# Side-chain recognition between a minibinder and an octanoyltransferase

The target was the octanoyltransferase of *Thermus thermophilus*.

Target sequence: MEFLVEDLGLVPYGEAWAYQKRVHREVVAGNRPPTLLLLEHPRVITLGRKATGENLLFPESWYRENGFELYWVERGGDVTYHGPGQLVGYPIFPVGREVRRFLRQIEEAIVRVAAGYGISAYPTPGYAGVWVGEDKLCAIGVAVKEGVSFHGFALNVNTDLNDFTVIVPCGLKGKGVTSLEKLLGRKVPMEEAKARVVAAFAEVFGLRPVEGSVHEA

Starting binder sequence: MVTLEDVEKLDVEIIEQLGDNSFVIRPIDPADEEKILEELVELADDKIELFVQNLEENVYFIAFSP

Backbone model:
């Protein structure tokens, strides 16, 4: 069995969401194999239902004036950040009802990516995502509709970690964020990180990756 | 659409309701975590999006969207 890999580059959050919905419909219909979208977003703060005004340190206008898009999401629980250098992955996979297994598979894949860099990372009981010590390396949240997932993970590769300081995520006060760059003391080629994510997904999901393109199919 | 009443039928504690279709929940029995998540997908009945985010040990944010 195969999964399609599409590297989208740098894509605004709203455009990526619209594309995810199109890919999701195609996977549900059986017209597309399981698909992993890999991308980065321009700087954006997403605010979910659990987020309050206390999660923003500044007025909303400040964020827009300082190069952040603000995006209110119905589905998100907490406030979070995406920006250049953060590898976002949206696995659009048939998962049926097995959401917990799917979350664990994503976690395992990211743990394997970190291990390939010599980094001991883990899912922390009681905290969402993948962690190194008390610092979050990767955020994870998924949705399922018609037995097919979307959304996924955000892995800090070369992320500007200072951008996290403009928000206060609920329930994570006193915890930090980290990145592969910070842990290794050097920038990590994004193409290398993408390749390691693809390899880890192939291994964990037991699927063979295929580079996505209408012309390649 | 999935309502508070529908979620109340599951073996969960509803810690907070954040909107008509958004909840913070905890399975009453931690050992039922996987079963509860599968039941939430069944509640969505393939026509409604279920979003899931693990907030802390045995505590989930869930949201149902058309």
């Amino acid at each position: 069995m195969e999964f399609l890999v599409e590297d989208l580059g740098l894509v605004p959050y709203g455009e990526a969401w619209a594309y995810q919905k199109r890919v999701h419909r195609e996977v549900v219909a059986g017209n597309r194999p399981p698909t992993l979208l890999l991308l980065e977003h321009p700087r954006v703060i997403t605010l979910g239902r659990k987020a309050t005004g206390e999660n923003l340190l500044f007025p909303e206008s400040w964020y827009r004036e300082n190069g952040f898009e603000l995006y209110w999401v119905e589905r998100g629980g907490d406030v979070t950040y995406h920006g250049p250098g953060q590898l976002v992955g949206y696995p659009i996979f048939p998962v049926g009802r097995e959401v917990r297994r799917f979350l664990r598979q994503i976690e395992e894949a990211i743990v394997r990516v970190a291990a390939g860099y010599g980094i001991s990372a883990y899912p922390t009981p009681g905290y969402a995502g993948v962690w190194v010590g008390e610092d979050k390396l990767c955020a994870i949240g998924v949705a399922v509709k018609e037995g097919v997932s979307f959304h996924g993970f955000a892995l800090n590769v070369n992320t500007d970690l200072n951008d996290f300081t403009v928000i206060v995520p609920c329930g994570l006060k006193g915890k930090g964020v980290t990145s592969l760059e910070k842990l290794l003391g050097r920038k990590v080629p994004m193409e290398e990180a993408k390749a390691r994510v693809v390899a880890a997904f192939a291994e964990v999901f037991g699927l063979r990756p295929v580079e996505g393109s209408v012309h390649e199919a | 659409m999935v309502t508070l009443e529908d979620v109340e039928k599951l073996d969960v504690e509803i810690i907070e309701q954040l909107g008509d279709n958004s909840f913070v929940i905890r399975p009453i029995d931690p050992a039922d975590e996987e079963k509860i998540l599968e039941e939430l997908v069944e509640l969505a009945d393939d026509k409604i999006e279920l979003f899931v985010q693990n907030l802390e040990e045995n505590v989930y944010f869930i949201a149902f969207s058309p």

All structures and binding effects described here were computed, and none was measured.

## Step 1. Asn54Pro and Asn58Gly

With the starting binder as the baseline, Asn54Pro and Asn58Gly left predicted affinity about level. In the binder's third strand, proline kept the asparagine's contact with target Ala128 and added one with target Leu103. Loop position 58 engaged the target steadily in neither form. Binder Glu33 and Glu34 lost their packing against target Arg100, perhaps offsetting the added contact. Neither replacement was kept.

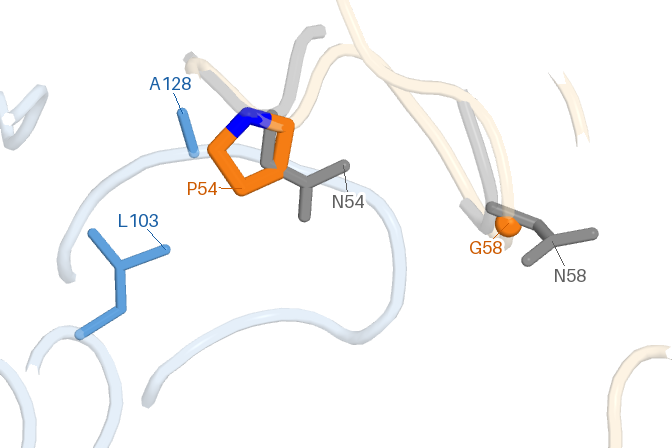
Asn54Pro and Asn58Gly are shown with target Leu103 and Ala128, with old side chains in gray, new ones in orange and target residues in blue. Here and below, any dashes link polar atoms that lie close in one sampled model; the description keeps to bonds found in a majority of the models.

## Step 2. Asn54Arg and Leu55Val

With Asn54Arg and Leu55Val adopted, the target was predicted to be held more tightly. The arginine formed a salt bridge with target Glu107 and a backbone hydrogen bond with target Ala128. Next along the strand, valine gave up the leucine's contact with target Lys50 and only grazed the target's Gly126–Ala128 loop. The new ion pair therefore seemed the likelier source of the gain, although the replacements were not tested separately. Both entered the baseline.

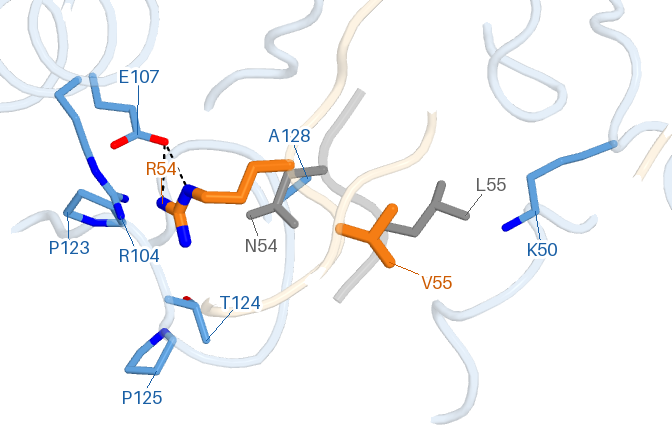
Asn54Arg and Leu55Val are shown with target residues including Lys50, Glu107 and Ala128.

## Step 3. Glu38Arg and Phe61His

When the binder carried Glu38Arg and Phe61His, its computed affinity rose. Glu38, in the binder's second helix, had rested against target Arg97. Arginine preserved that contact and also formed a salt bridge with the adjacent target Glu98, a pairing unavailable to glutamate. In the fourth strand, Phe61 had touched target Lys50, Gly76 and Gly77, whereas the smaller histidine met only Gly77. Charge complementarity plausibly outweighed the lost packing, and both replacements were carried forward.

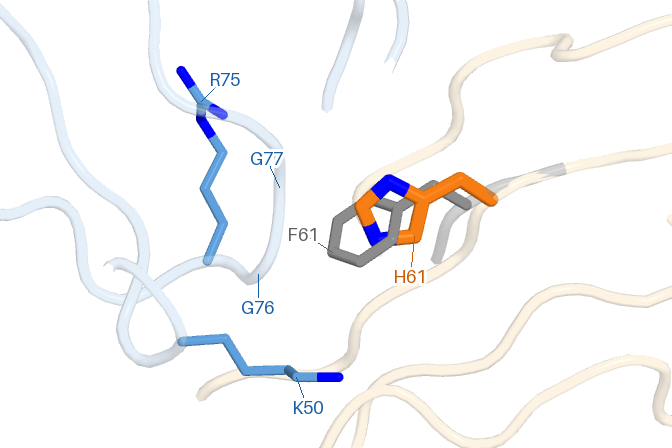
Phe61His is shown with target Lys50, Arg75, Gly76 and Gly77.

## Step 4. Glu34Asp and Phe51Thr

In the predictions, Glu34Asp with Phe51Thr appeared to compromise binding slightly. At helix position 34, either acid lay against target Arg100 and near the like charge of target Glu98. In the third strand, Phe51 had covered target Arg75, Gly141, Val142 and Ala143, a surface that threonine scarcely reached. Losing the ring probably cost packing, perhaps partly repaid by a new salt bridge between binder Asp20 and target Lys50. The baseline stood.

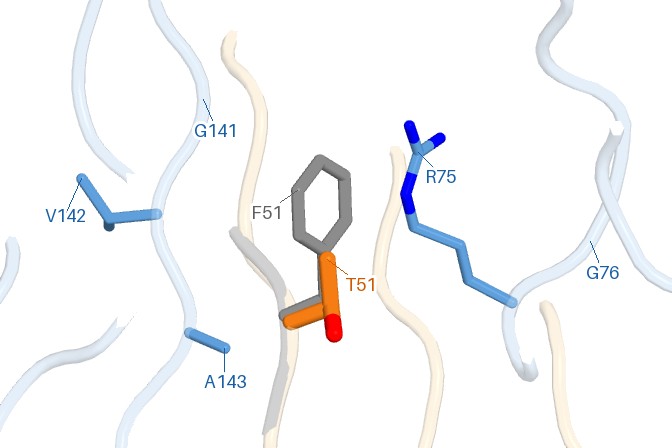
Phe51Thr is shown with target Arg75, Gly76, Gly141, Val142 and Ala143.

## Step 5. Phe51Trp

The model estimated that Phe51Trp boosted binding slightly. The indole retained contact with target Gly141 and Val142 and exchanged Arg75 and Ala143 for Gly76, Gly77 and His151. Glycines leave the backbone exposed, which may have suited a broad, flat ring. Binder Arg54 also gained a hydrogen bond to the backbone of target Thr124. Because it was made alone, this replacement could be credited with the small gain, and it joined the baseline.

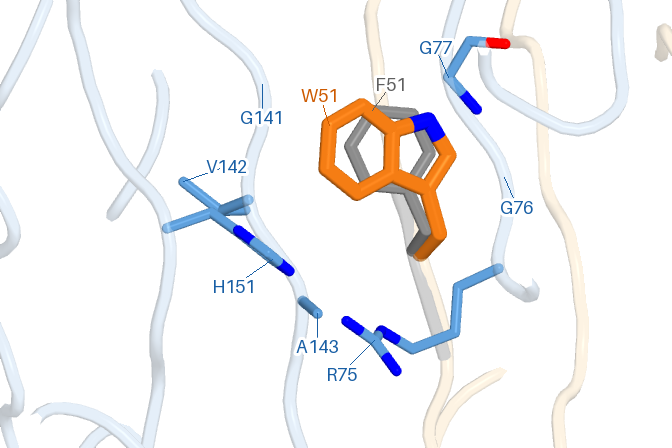
Phe51Trp is shown with target residues including Gly76, Gly77, Gly141, Val142 and His151.

## Step 6. Val41Gln and Arg54Met

Relative to the baseline, Val41Gln and Arg54Met lowered predicted affinity. In the second helix, glutamine kept the valine's contacts with target Arg97 and Val99 and added hydrogen bonds to the target backbone at Gly96 and Val99. Methionine removed a positive charge from the vicinity of target Arg104, but surrendered the salt bridge to Glu107 and the hydrogen bond to Thr124. The arginine's polar contacts may have been worth more than the repulsion cost, though glutamine could have shared the blame. Both replacements were discarded.

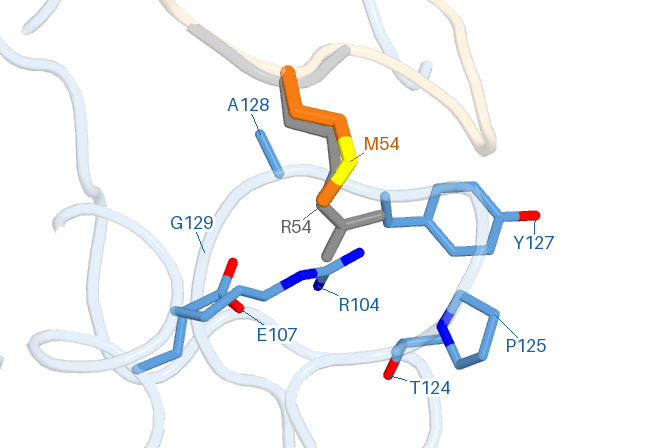
Arg54Met is shown with target residues including Arg104, Glu107, Thr124 and Ala128.

## Step 7. Arg38Tyr and Leu50Trp

With Arg38Tyr and Leu50Trp in place, the target was expected to be held more weakly. Tyrosine still lay against target Arg97 and Glu98, but offered Glu98 a hydrogen bond in place of a salt bridge. In the third strand, tryptophan preserved the backbone hydrogen bond to target Val144 and added packing against Val99 and Val144. Meanwhile, binder Glu34 and Glu42 lost their packing with target Arg100 and Arg97, respectively. Either the lost charge or the added bulk could have unsettled the helix, and neither replacement was retained.

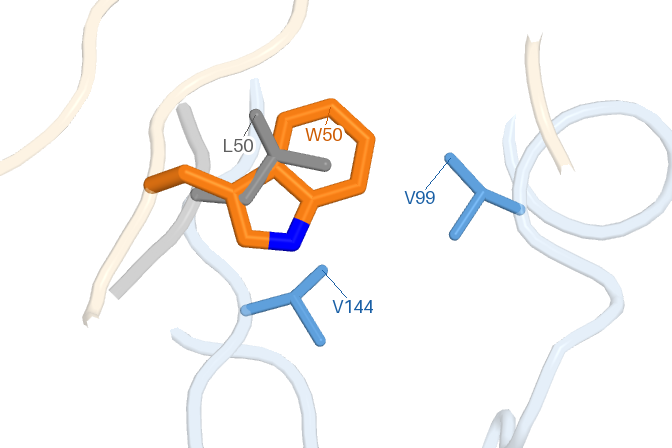
Leu50Trp is shown with target Val99 and Val144.

## Step 8. Asp46Asn and Trp51Phe

When the binder carried Asp46Asn and Trp51Phe, its modelled affinity held roughly steady. Loop residue 46 touched target Glu146 whether charged or neutral. Phenylalanine regained target Arg75 and Ala143 while releasing Gly76, Gly77 and His151. The result was consistent with a narrow margin between the two rings, possibly masked here by the asparagine. The baseline kept Asp46 and Trp51.

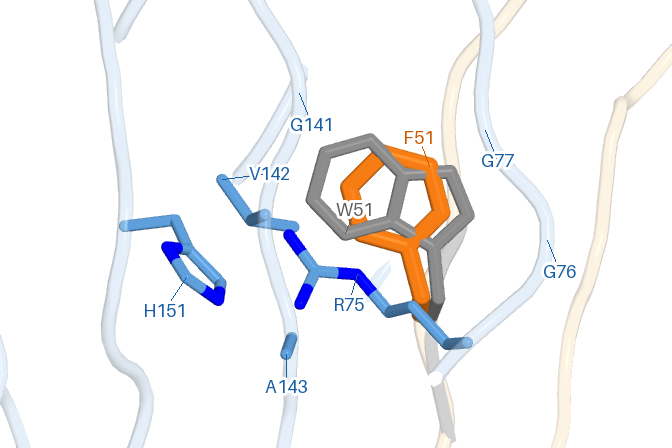
Trp51Phe is shown with target residues including Arg75, Gly76, Gly77, Ala143 and His151.

## Step 9. Leu50Met and Glu56Ser

By the calculations, Leu50Met with Glu56Ser appeared to boost binding slightly. Both third-strand positions behaved as before, with residue 50 making its backbone hydrogen bond to target Val144 and residue 56 touching target Gly126. Some contacts elsewhere disappeared, including that of binder Leu18 with target Lys50. The contacts did not explain the gain. Both replacements passed into the baseline.

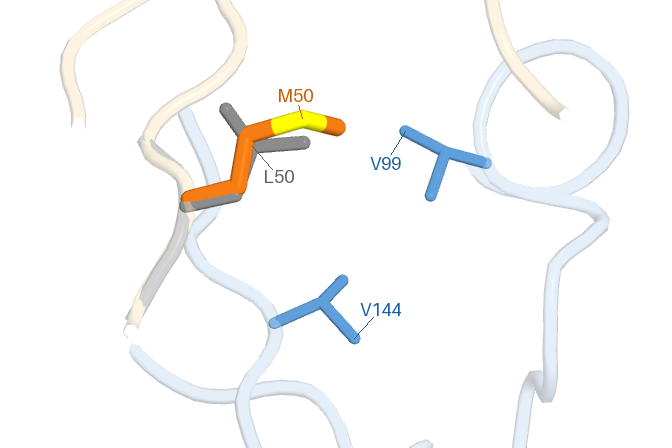
Leu50Met is shown with target Val99 and Val144.

## Step 10. Met50Val and Trp51Ile

The model estimated that Met50Val and Trp51Ile diminished binding greatly. Valine maintained the backbone bond to target Val144, but isoleucine touched only target Arg75 and Ala143, abandoning the indole's contacts with Gly141, Val142 and His151. Farther along the strand, binder Val52 lost target Leu103, and binder Gln53 lost its hydrogen bond to the backbone of target Ile140. Since removing the ring had cost little in step 4, the larger penalty may have reflected the valine or the two replacements acting together. The baseline was unchanged.

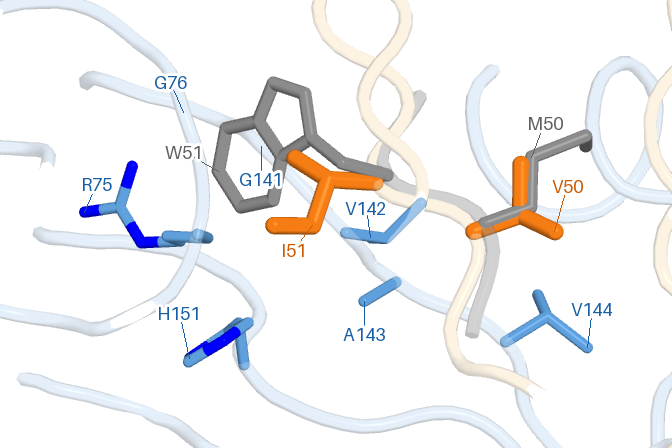
Met50Val and Trp51Ile are shown with target residues including Arg75, Gly141, Ala143, Val144 and His151.

## Step 11. Ser22Glu and Leu37Met

Against the baseline, Ser22Glu and Leu37Met raised predicted affinity. Ser22, in the binder's second strand, had made no lasting contact, whereas the longer glutamate formed a hydrogen bond to the backbone of target Gly77. In the second helix, flexible methionine kept the leucine's contact with target Arg100 and extended to the nonpolar Val99. Binder Val55 also gained a backbone hydrogen bond with target Gly126. Greater reach may have helped at either site, and both replacements were kept.

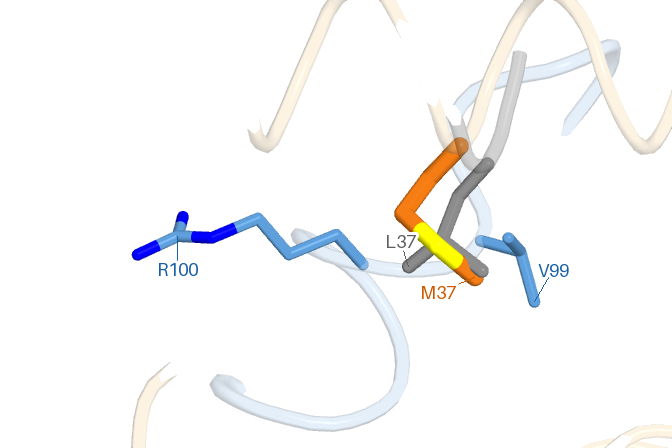
Leu37Met is shown with target Val99 and Arg100.

## Step 12. Arg38Ile and Gln53Met

With Arg38Ile and Gln53Met adopted, the target was predicted to be held slightly more weakly. Isoleucine touched target Arg97 but lost the packing and salt bridge with Glu98. In the third strand, methionine stayed against target Ala128 but could not reproduce the glutamine's hydrogen bond to the backbone of target Ile140. Each replacement removed a polar interaction, so either could have caused the decline. Neither was carried forward.

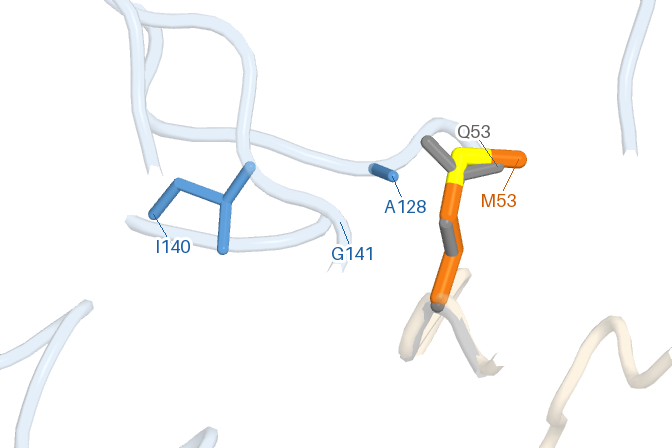
Gln53Met is shown with target Ala128, Ile140 and Gly141.

## Step 13. Val41Asp and Asp46Arg

When the binder carried Val41Asp and Asp46Arg, its computed affinity fell sharply. Each made a new salt bridge, aspartate with target Arg97 and arginine with target Glu146. However, position 41 lost its contact with target Val99, binder Met37 lost target Arg100, and binder Arg38 lost its bridge to target Glu98. A carboxylate is costly to strip of water, and placing one beside a nonpolar patch may have disturbed the helix, although a contribution from Arg46 could not be excluded. The pair was set aside.

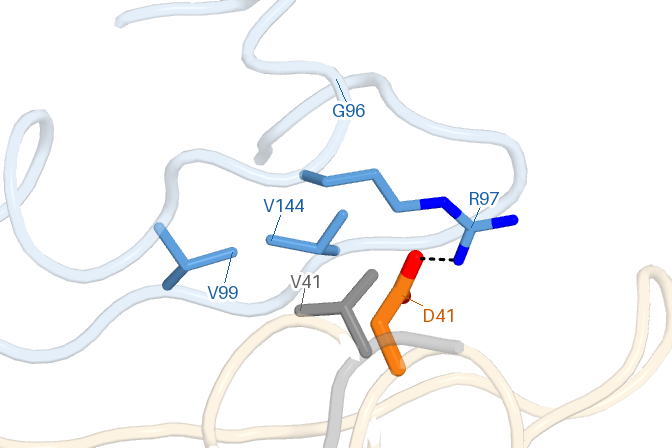
Val41Asp is shown with target Gly96, Arg97, Val99 and Val144.

## Step 14. Met50Ile and Ser56Gly

In the predictions, Met50Ile with Ser56Gly appeared to compromise binding, though with some doubt. Isoleucine added packing against target Val144 while keeping the backbone bond, and glycine, like serine, merely brushed the target loop around Gly126. Binder Glu22 and Arg54 lost hydrogen bonds to target Gly77 and Thr124, respectively, while binder Glu49 gained a salt bridge with target Arg75. Branching near the backbone at position 50, or added flexibility at 56, may have shifted the strand. The baseline was retained.

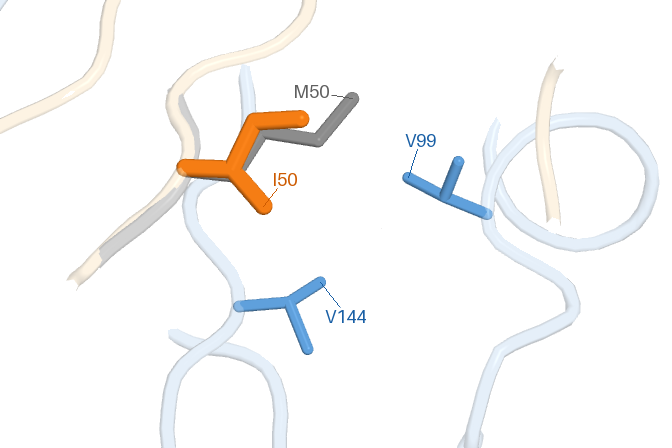
Met50Ile is shown with target Val99 and Val144.

## What the predictions favored

The best design emerged from step 11 and was predicted to bind far better than the starting binder. It carried Ser22Glu, Leu37Met, Glu38Arg, Leu50Met, Phe51Trp, Asn54Arg, Leu55Val, Glu56Ser and Phe61His.

Final binder sequence: MVTLEDVEKLDVEIIEQLGDNEFVIRPIDPADEEKIMRELVELADDKIEMWVQRVSENVYHIAFSP

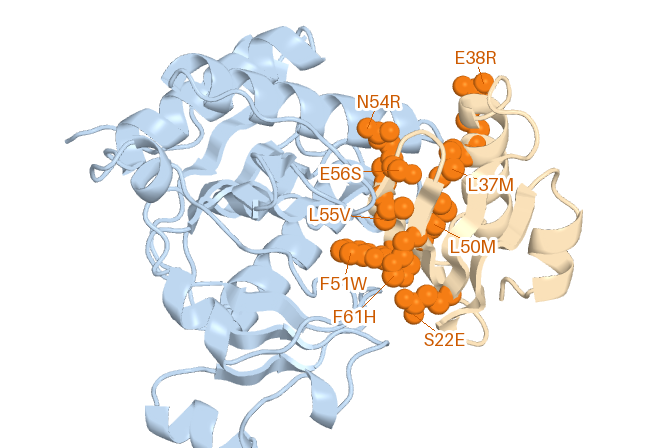
The final complex is shown with the target in pale blue, the binder in pale orange and the side chains that differ from the start as orange spheres.

The predictions favored a third strand joined to the target by backbone hydrogen bonds at binder positions 50, 52 and 55. Along it, the preferred designs had unbranched methionine at 50, an aromatic ring at 51 (tryptophan by a narrow margin), glutamine at 53 for the backbone of target Ile140, and arginine at 54 for target Glu107. On the second helix, they placed nonpolar Met37 and Val41 against target Val99 and positive Arg38 beside target Glu98. Binder Glu22 supplied a hydrogen-bond acceptor for target Gly77.

Most of these preferences were inferred from paired replacements. With that caution, the predictions argued against uncharged substitutes for the arginines at 38 and 54, polar or acidic residues at 41, tryptophan or β-branched residues at 50, and loss of the ring at 51. They also disfavored new salt bridges that came at the expense of established packing.